Notes on a helical minibinder for a bacterial winged helix-turn-helix protein

The target is a winged helix-turn-helix domain-containing protein from Bacteria, and the binder is an 82-residue minibinder.

Target sequence: MQYLEEYVYQKIWSELSDTDRNVLFALEGKEEMKIKDLRDKINMSSSLFSTYRDRLEKKGLIDTSKYGFIGLLLPRFSNFVEKQR

Starting binder sequence: MSELEREVAEILASAKNPTEAARRILEILFRAAEENTPFVISLPRDLFRFLAREVPGKDEKLYRMLSYYLELFIDFFEKREQ

Predicted starting complex, target first:
Amino acid sequence: MQYLEEYVYQKIWSELSDTDRNVLFALEGKEEMKIKDLRDKINMSSSLFSTYRDRLEKKGLIDTSKYGFIGLLLPRFSNFVEKQR
Amino acid sequence: MSELEREVAEILASAKNPTEAARRILEILFRAAEENTPFVISLPRDLFRFLAREVPGKDEKLYRMLSYYLELFIDFFEKREQ
């Protein structure tokens, strides 16, 4: 009985832009990654990153509670993201 | 008050930050839905009403995130309702 989790993640994924998805792919399933390292990996400006961080945080997809760090939040979402590659 | 509402209340009382609370609450909701669909059909609505009474003013970001997910849960269960 995994209809709800799959439905929710598929619905969220359908609302994401390519840039949103590239940010999530760049996290590589980590619960913690330095924001600087992530920005450098995807060559994103600070202002543009702040926009996408806010978008993803609003949907509950990332954890930024630790200053300067970012990671995936939701249960088993890293597995879902890898399937989308 | 349901057992689910009691678990959520305990999380809200014990969580150190809104991200931890959100993660724990969402995990419980996903598990509850996996265990019994008929039991869970009304749960998102009841939980939403409970959160609307208990969370406003504690953490607006947490409330908004939970509200978004609860609306998705309600949409899912309404499609399955007969």
């Amino acid at each position: 009985m995994q209809y709800l989790e799959e439905y929710v993640y598929q619905k969220i994924w359908s609302e994401l832009s390519d840039t949103d998805r590239n940010v999530l792919f760049a996290l590589e399933g980590k619960e913690e990654m330095k924001i600087k390292d992530l920005r450098d990996k995807i060559n994103m400006s600070s202002s543009l990153f702040s926009t996408y961080r806010d978008r993803l945080e609003k949907k509950g997809l990332i954890d930024t509670s630790k200053y300067g760090f970012i990671g995936l939040l939701l249960p088993r979402f890293s597995n879902f993201v890898e399937k989308q590659r | 008050m349901s057992e689910l509402e009691r678990e959520v209340a305990e999380i809200l009382a014990s969580a150190k930050n809104p991200t931890e609370a959100a993660r724990r609450i969402l995990e419980i909701l996903f598990r509850a839905a996996e265990e019994n669909t008929p039991f869970v059909i009304s749960l998102p609505r009841d939980l939403f009403r409970f959160l609307a009474r208990e969370v406003p003013g504690k953490d607006e970001k947490l409330y908004r995130m939970l509200s978004y997910y609860l609306e998705l849960f309600i949409d899912f269960f309404e499609k399955r309702e007969q």

Every structure and every binding outcome below is computed from models, not measured, so read each effect as a prediction.

The first variant makes one swap in helix 2 of the binder, F30M. Think of it as a predicted downgrade to binding. In the parent, binder Phe30 lies against target Leu4, Glu5, Val8 and Tyr9. With methionine there, the model no longer places the binder confidently, so no new contacts can be read. Methionine is also hydrophobic, so the likely loss is the flat aromatic ring. The parent stays as it was.

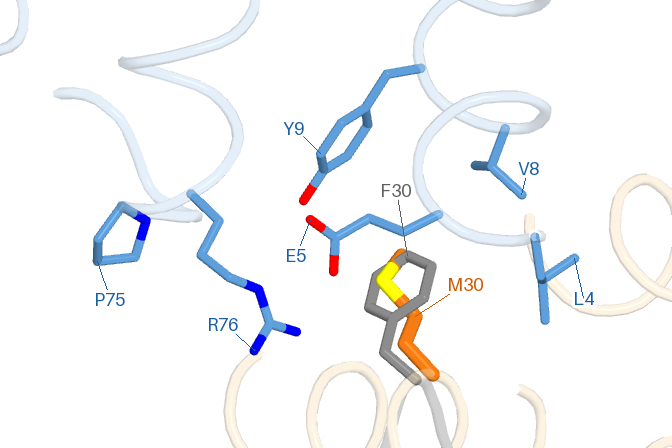
F30M in close-up, with the old side chain in gray, the new one in orange and target residues, among them Leu4, Glu5, Val8 and Tyr9, in blue. Each close-up shows one of several predicted models, with close polar atoms joined by dashes; some don't hold up in repeat predictions, and the text doesn't count them.

The next variant pairs two swaps, F30I/K61F, in helices 2 and 4 of the binder. Checked in silico, the pair looks like a binder downgrade. Phe30 has the contacts just described, while binder Lys61 packs on target Glu57 and forms a salt bridge with it. Neither new side chain settles into a trustworthy position. The pair removes both an aromatic ring and a positive charge facing an acid, and either change could plausibly hurt; the variant cannot say which does. The parent is kept.

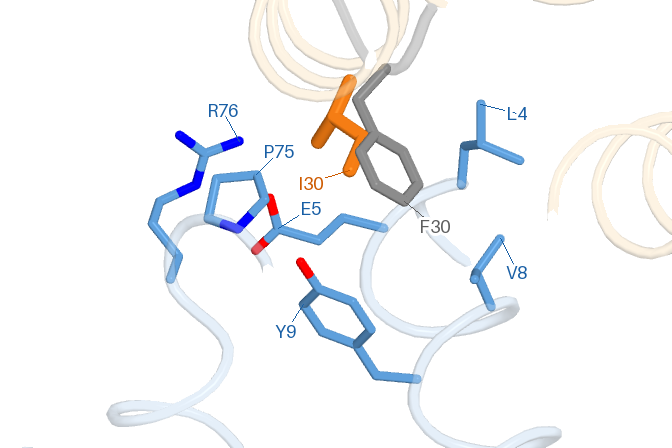
F30I in close-up, with target Leu4, Glu5, Val8 and Tyr9 among the residues drawn.

Now a single swap in helix 4 of the binder, F76I. Scored against the parent, its verdict is a predicted loss. Binder Phe76 packs on target Tyr3, Leu4 and Tyr7, a patch with two aromatic residues. Isoleucine is hydrophobic but has no ring, and the model gives no reliable placement for it. The inference is that this patch favors an aromatic partner. The parent is unchanged.

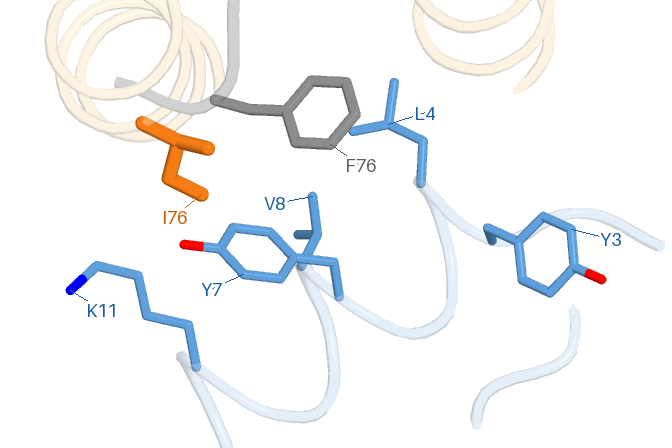
F76I in close-up, with target Tyr3, Leu4 and Tyr7 among the residues drawn.

Two swaps in helix 4 of the binder come next, K61P/M65E. Relative to the parent, predicted binding deteriorates. Lys61 has its salt bridge with target Glu57, and binder Met65 rests on target Gly60. After the swaps, neither position has a dependable modelled contact. The pair takes away a positive charge and adds a negative one, which may suit a site near Glu57 poorly, but the two effects cannot be separated. The parent again carries forward.

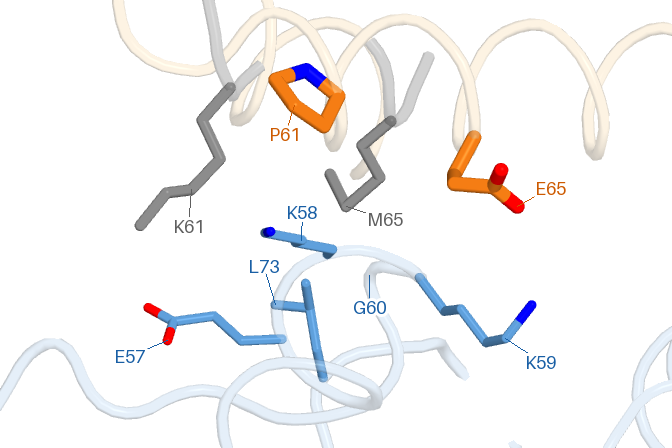
K61P and M65E in close-up, with target Glu57 and Gly60 among the residues drawn.

This variant has one swap in helix 2 of the binder, L26I. Following it, the binder–target complex shows improved predicted binding. Leucine 26 only grazes target Leu74, whereas isoleucine packs against it. The two side chains are equally hydrophobic in character and the same size, so the difference probably lies in shape: the branch of isoleucine seems to meet Leu74 better. L26I is carried forward and becomes the new parent.

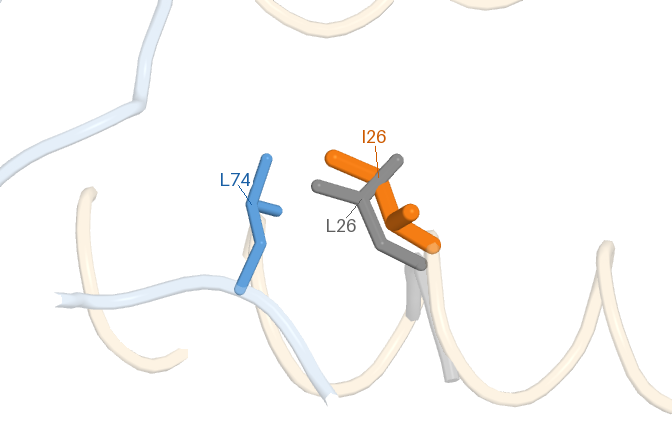
L26I in close-up, with target Leu74 drawn.

From this parent comes F30G/D75R, one swap in helix 2 of the binder and one in helix 4. The consequence is strongly weakened binding, by prediction. Phe30 now touches target Pro75 as well as Leu4, Glu5, Val8 and Tyr9, and binder Asp75 hydrogen-bonds to target Tyr7. The variant yields no confident placement for either new residue. Glycine has no side chain to cover that hydrophobic patch, which probably contributes, though the change from acid to base at position 75 may matter too. The parent stays.

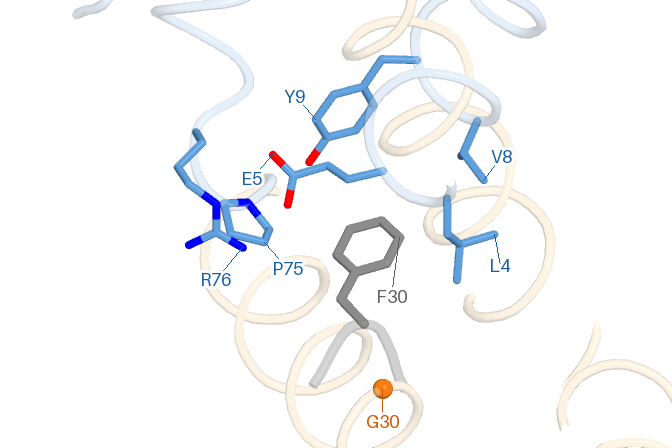
F30G in close-up, the variant laid onto the earlier design's pose, with target Leu4, Glu5, Val8 and Tyr9 among the residues drawn.

Next is E34A/L72Q, again split between helices 2 and 4 of the binder. Think of the pair as neutral for predicted binding. Binder residue 34 has no lasting target contact before or after. Leu72 packs on target Val8, Lys11 and Ile12; Gln72 keeps the first two and loses Ile12. Elsewhere, binder Arg23 shifts from target Leu73 to Pro75, Met65 gains Leu73, Phe30 loses Pro75 and binder Phe73 loses Val8. Small gains and losses may roughly cancel. The parent is retained.

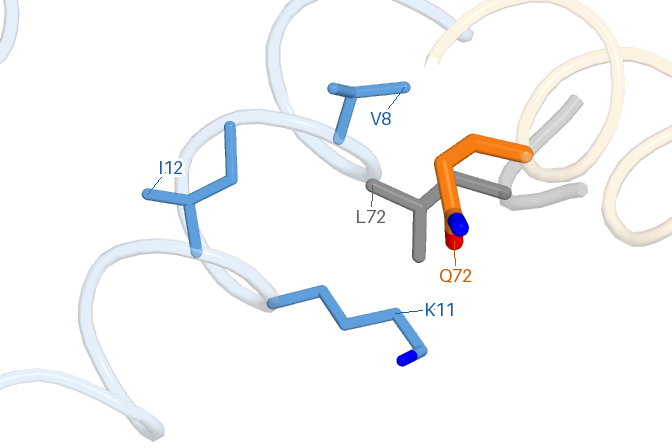
L72Q in close-up, with target Val8, Lys11 and Ile12 drawn.

The pair T19S/F76Y changes helix 2 and helix 4 of the binder. Checked in silico, it looks like a binder upgrade. Binder Thr19 packs on target Asp63 and Leu73; Ser19 hydrogen-bonds to Asp63 and still packs on Leu73. Tyr76 keeps all of phenylalanine's contacts with target Tyr3, Leu4 and Tyr7, while Leu72 gives up Lys11. The new polar contact at Asp63 is a plausible help, but the swaps arrive together and neither earns the credit alone. Both carry forward.

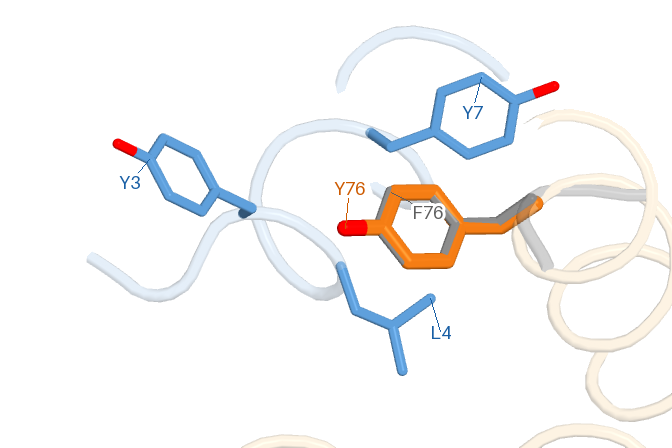
F76Y in close-up, with target Tyr3, Leu4 and Tyr7 drawn.

A single swap follows in helix 2 of the binder, E34N. Scored against the new parent, its verdict is neutral, as predicted. In this parent, binder Glu34 does reach the target: it packs on Gln2 and hydrogen-bonds to it. Asn34 keeps the packing but loses the hydrogen bond. Since the outcome hardly moves, that bond probably contributes little. The parent keeps its glutamate.

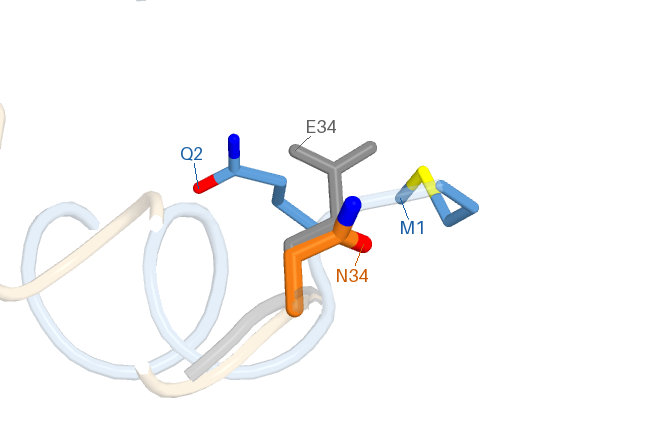
E34N in close-up, with target Met1 and Gln2 drawn.

Position 76 in helix 4 of the binder returns with Y76V. Relative to the parent, predicted binding deteriorates badly. Tyr76 packs on target Tyr3, Leu4 and Tyr7; the valine variant has no pose that can be trusted. Valine is small and has no ring, so it likely leaves this patch poorly covered, in line with the isoleucine result at the same position. The parent remains.

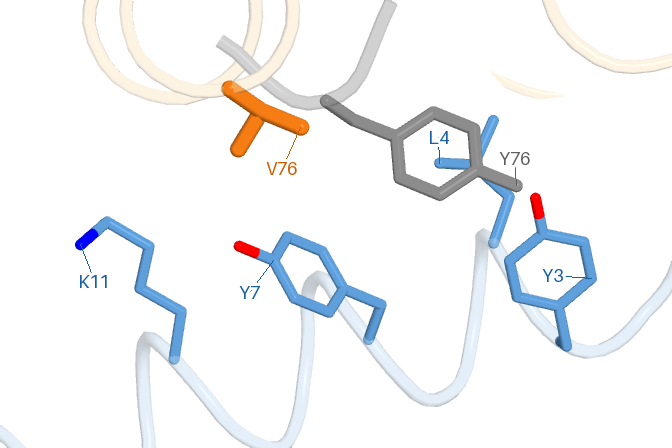
Y76V in close-up, with target Tyr3, Leu4 and Tyr7 among the residues drawn.

Helix 4 of the binder also supplies the next swap, L72I. Following it, the binder–target complex shows essentially unchanged predicted binding. Leu72 packs on target Val8 and Ile12. Ile72 keeps Val8, loses Ile12, and picks up Tyr7 and Lys11. One hydrophobic side chain replaces another of the same size, so an even trade is a reasonable reading. The parent keeps leucine.

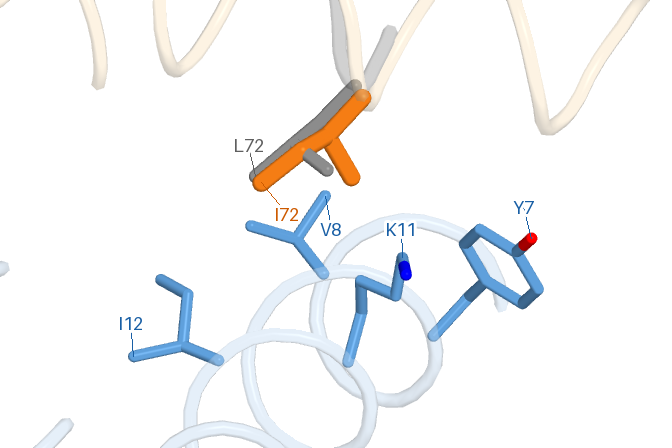
L72I in close-up, with target Tyr7, Val8, Lys11 and Ile12 drawn.

Back in helix 2 of the binder, the swap is S19N. The consequence is strengthened binding, as modelled. Ser19 hydrogen-bonds to target Asp63 and packs on Leu73. Asn19 keeps both contacts, adds a hydrogen bond to target Ser65 and packs on Asp63 too. Asparagine is larger and still polar, which probably lets it serve two polar partners at once. The salt bridge between Lys61 and Glu57 disappears in this model, yet the prediction still improves. Asn19 goes into the new parent.

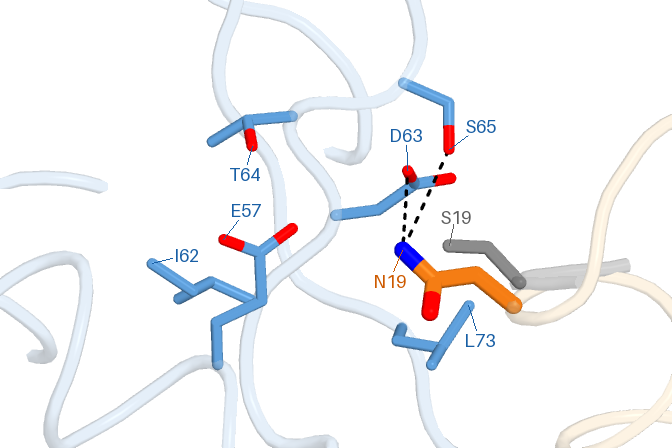
S19N in close-up, with target Asp63, Ser65 and Leu73 among the residues drawn.

The next pair is F30V/Y69Q, in helices 2 and 4 of the binder. Think of it as a large predicted downgrade to binding. Phe30 packs on target Leu4, Glu5, Val8, Tyr9 and Pro75. Binder Tyr69 packs on target Val8, Ile12, Lys59 and Leu74, and hydrogen-bonds to the backbone of Lys59. The variant has no reliable pose at either position. Two aromatic rings vanish together, a likely cause, though their shares cannot be told apart. The parent holds.

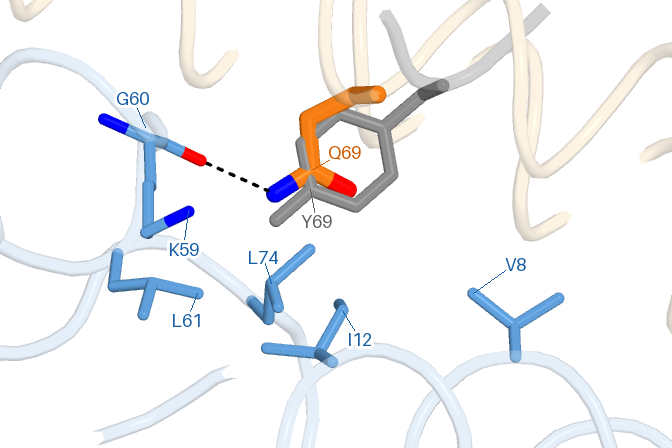
Y69Q in close-up, with target Val8, Ile12, Lys59 and Leu74 among the residues drawn.

Two helix 4 swaps in the binder follow, F73M/R80V. Checked in silico, the pair looks like a binder upgrade. Phe73 packs on target Leu4 and Val8, and Met73 keeps only Leu4. Arg80 has no lasting target contact, whereas Val80 packs on target Tyr7. The Lys61–Glu57 salt bridge returns, while binder Lys79 loses its hydrogen bond to Tyr7. The new hydrophobic contact at Tyr7 may help, but the pair does not isolate it. Both swaps join the parent.

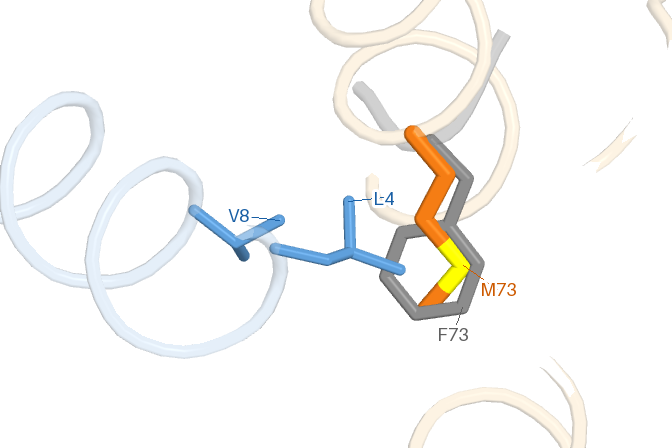
F73M in close-up, with target Leu4 and Val8 drawn.

Helices 2 and 4 of the binder change together in E27Y/D75V. Scored against the parent, the verdict is a large predicted loss. Binder Glu27 packs on target Pro75 and forms a salt bridge with Arg76; Tyr27 keeps only the packing. Asp75 packs on and hydrogen-bonds to target Tyr7, and Val75 hardly meets it. Asn19 also loses Ser65, and Val80 loses Tyr7, while Glu34 gains Met1. Removing two acidic side chains with polar partners is the probable trouble, in unknown proportions. The parent stays in place.

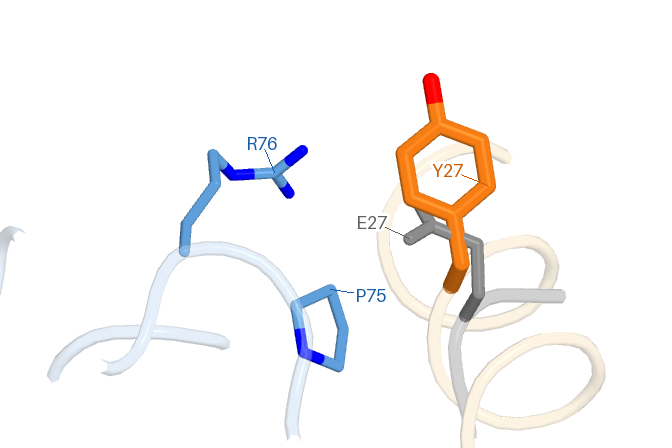
E27Y in close-up, with target Pro75 and Arg76 drawn.

One more helix 4 swap in the binder is F77A. Relative to the parent, predicted binding improves. Residue 77 has no lasting target contact either before or after. Elsewhere, Lys79 now packs on target Tyr7, Val80 leaves that same tyrosine, and the Lys61–Glu57 salt bridge is lost again. These contacts do not explain the gain, so its cause stays open. Ala77 is carried forward.

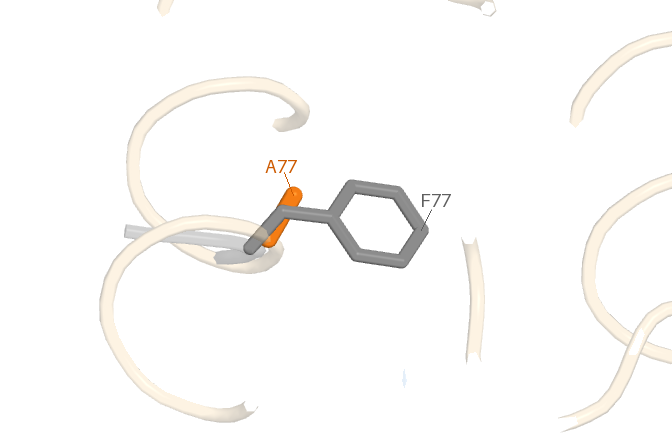
F77A in close-up, with no target residue near enough to be drawn.

This last parent, with F77A included, is the best design overall, and its binding is predicted to be far better than that of the starting binder.

Final binder sequence: MSELEREVAEILASAKNPNEAARRIIEILFRAAEENTPFVISLPRDLFRFLAREVPGKDEKLYRMLSYYLELMIDYAEKVEQ

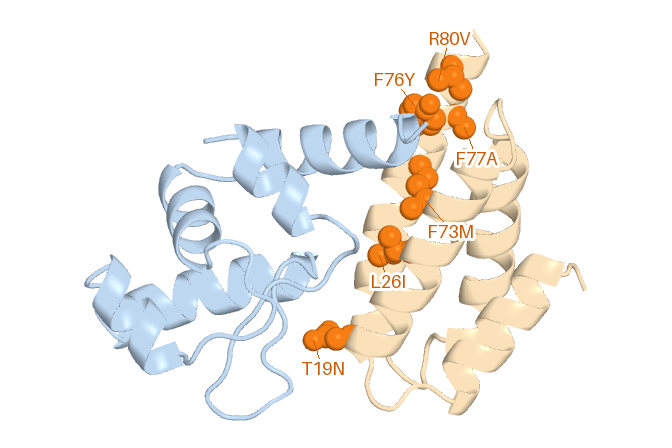
The whole final complex, with the target in pale blue, the binder in pale orange and the side chains that differ from the start as orange spheres.

What does this target want from a binder? The predictions favor aromatic side chains over the hydrophobic surface of its helices. Position 30 wants phenylalanine: methionine alone loses, and isoleucine, valine and glycine all lose in pairs. Position 76 wants a ring against Tyr3, Leu4 and Tyr7; isoleucine and valine each fail alone, while tyrosine appears in an improving pair. Tyr69 probably belongs to the same group, though it is tested only alongside a change at Phe30.

Around the target's loops, the predictions favor a polar side chain at position 19, where asparagine, reaching Asp63 and Ser65, beats serine in a direct comparison. Isoleucine at position 26 suits Leu74. Keeping the acids Glu27, near Arg76, and Asp75, near Tyr7, looks wise, but every test of them involves a second swap.

Some positions are forgiving. Position 72 accepts isoleucine, and position 34 accepts asparagine, with little predicted change. At position 61, proline and phenylalanine both appear in losing pairs, yet the salt bridge to Glu57 comes and goes among improving designs, so it seems helpful at most. Met73 and Val80 are favored only as a pair, and Ala77 is favored for reasons the contacts do not show. Above all, avoid trading the rings at 30 and 76 for smaller or ringless side chains.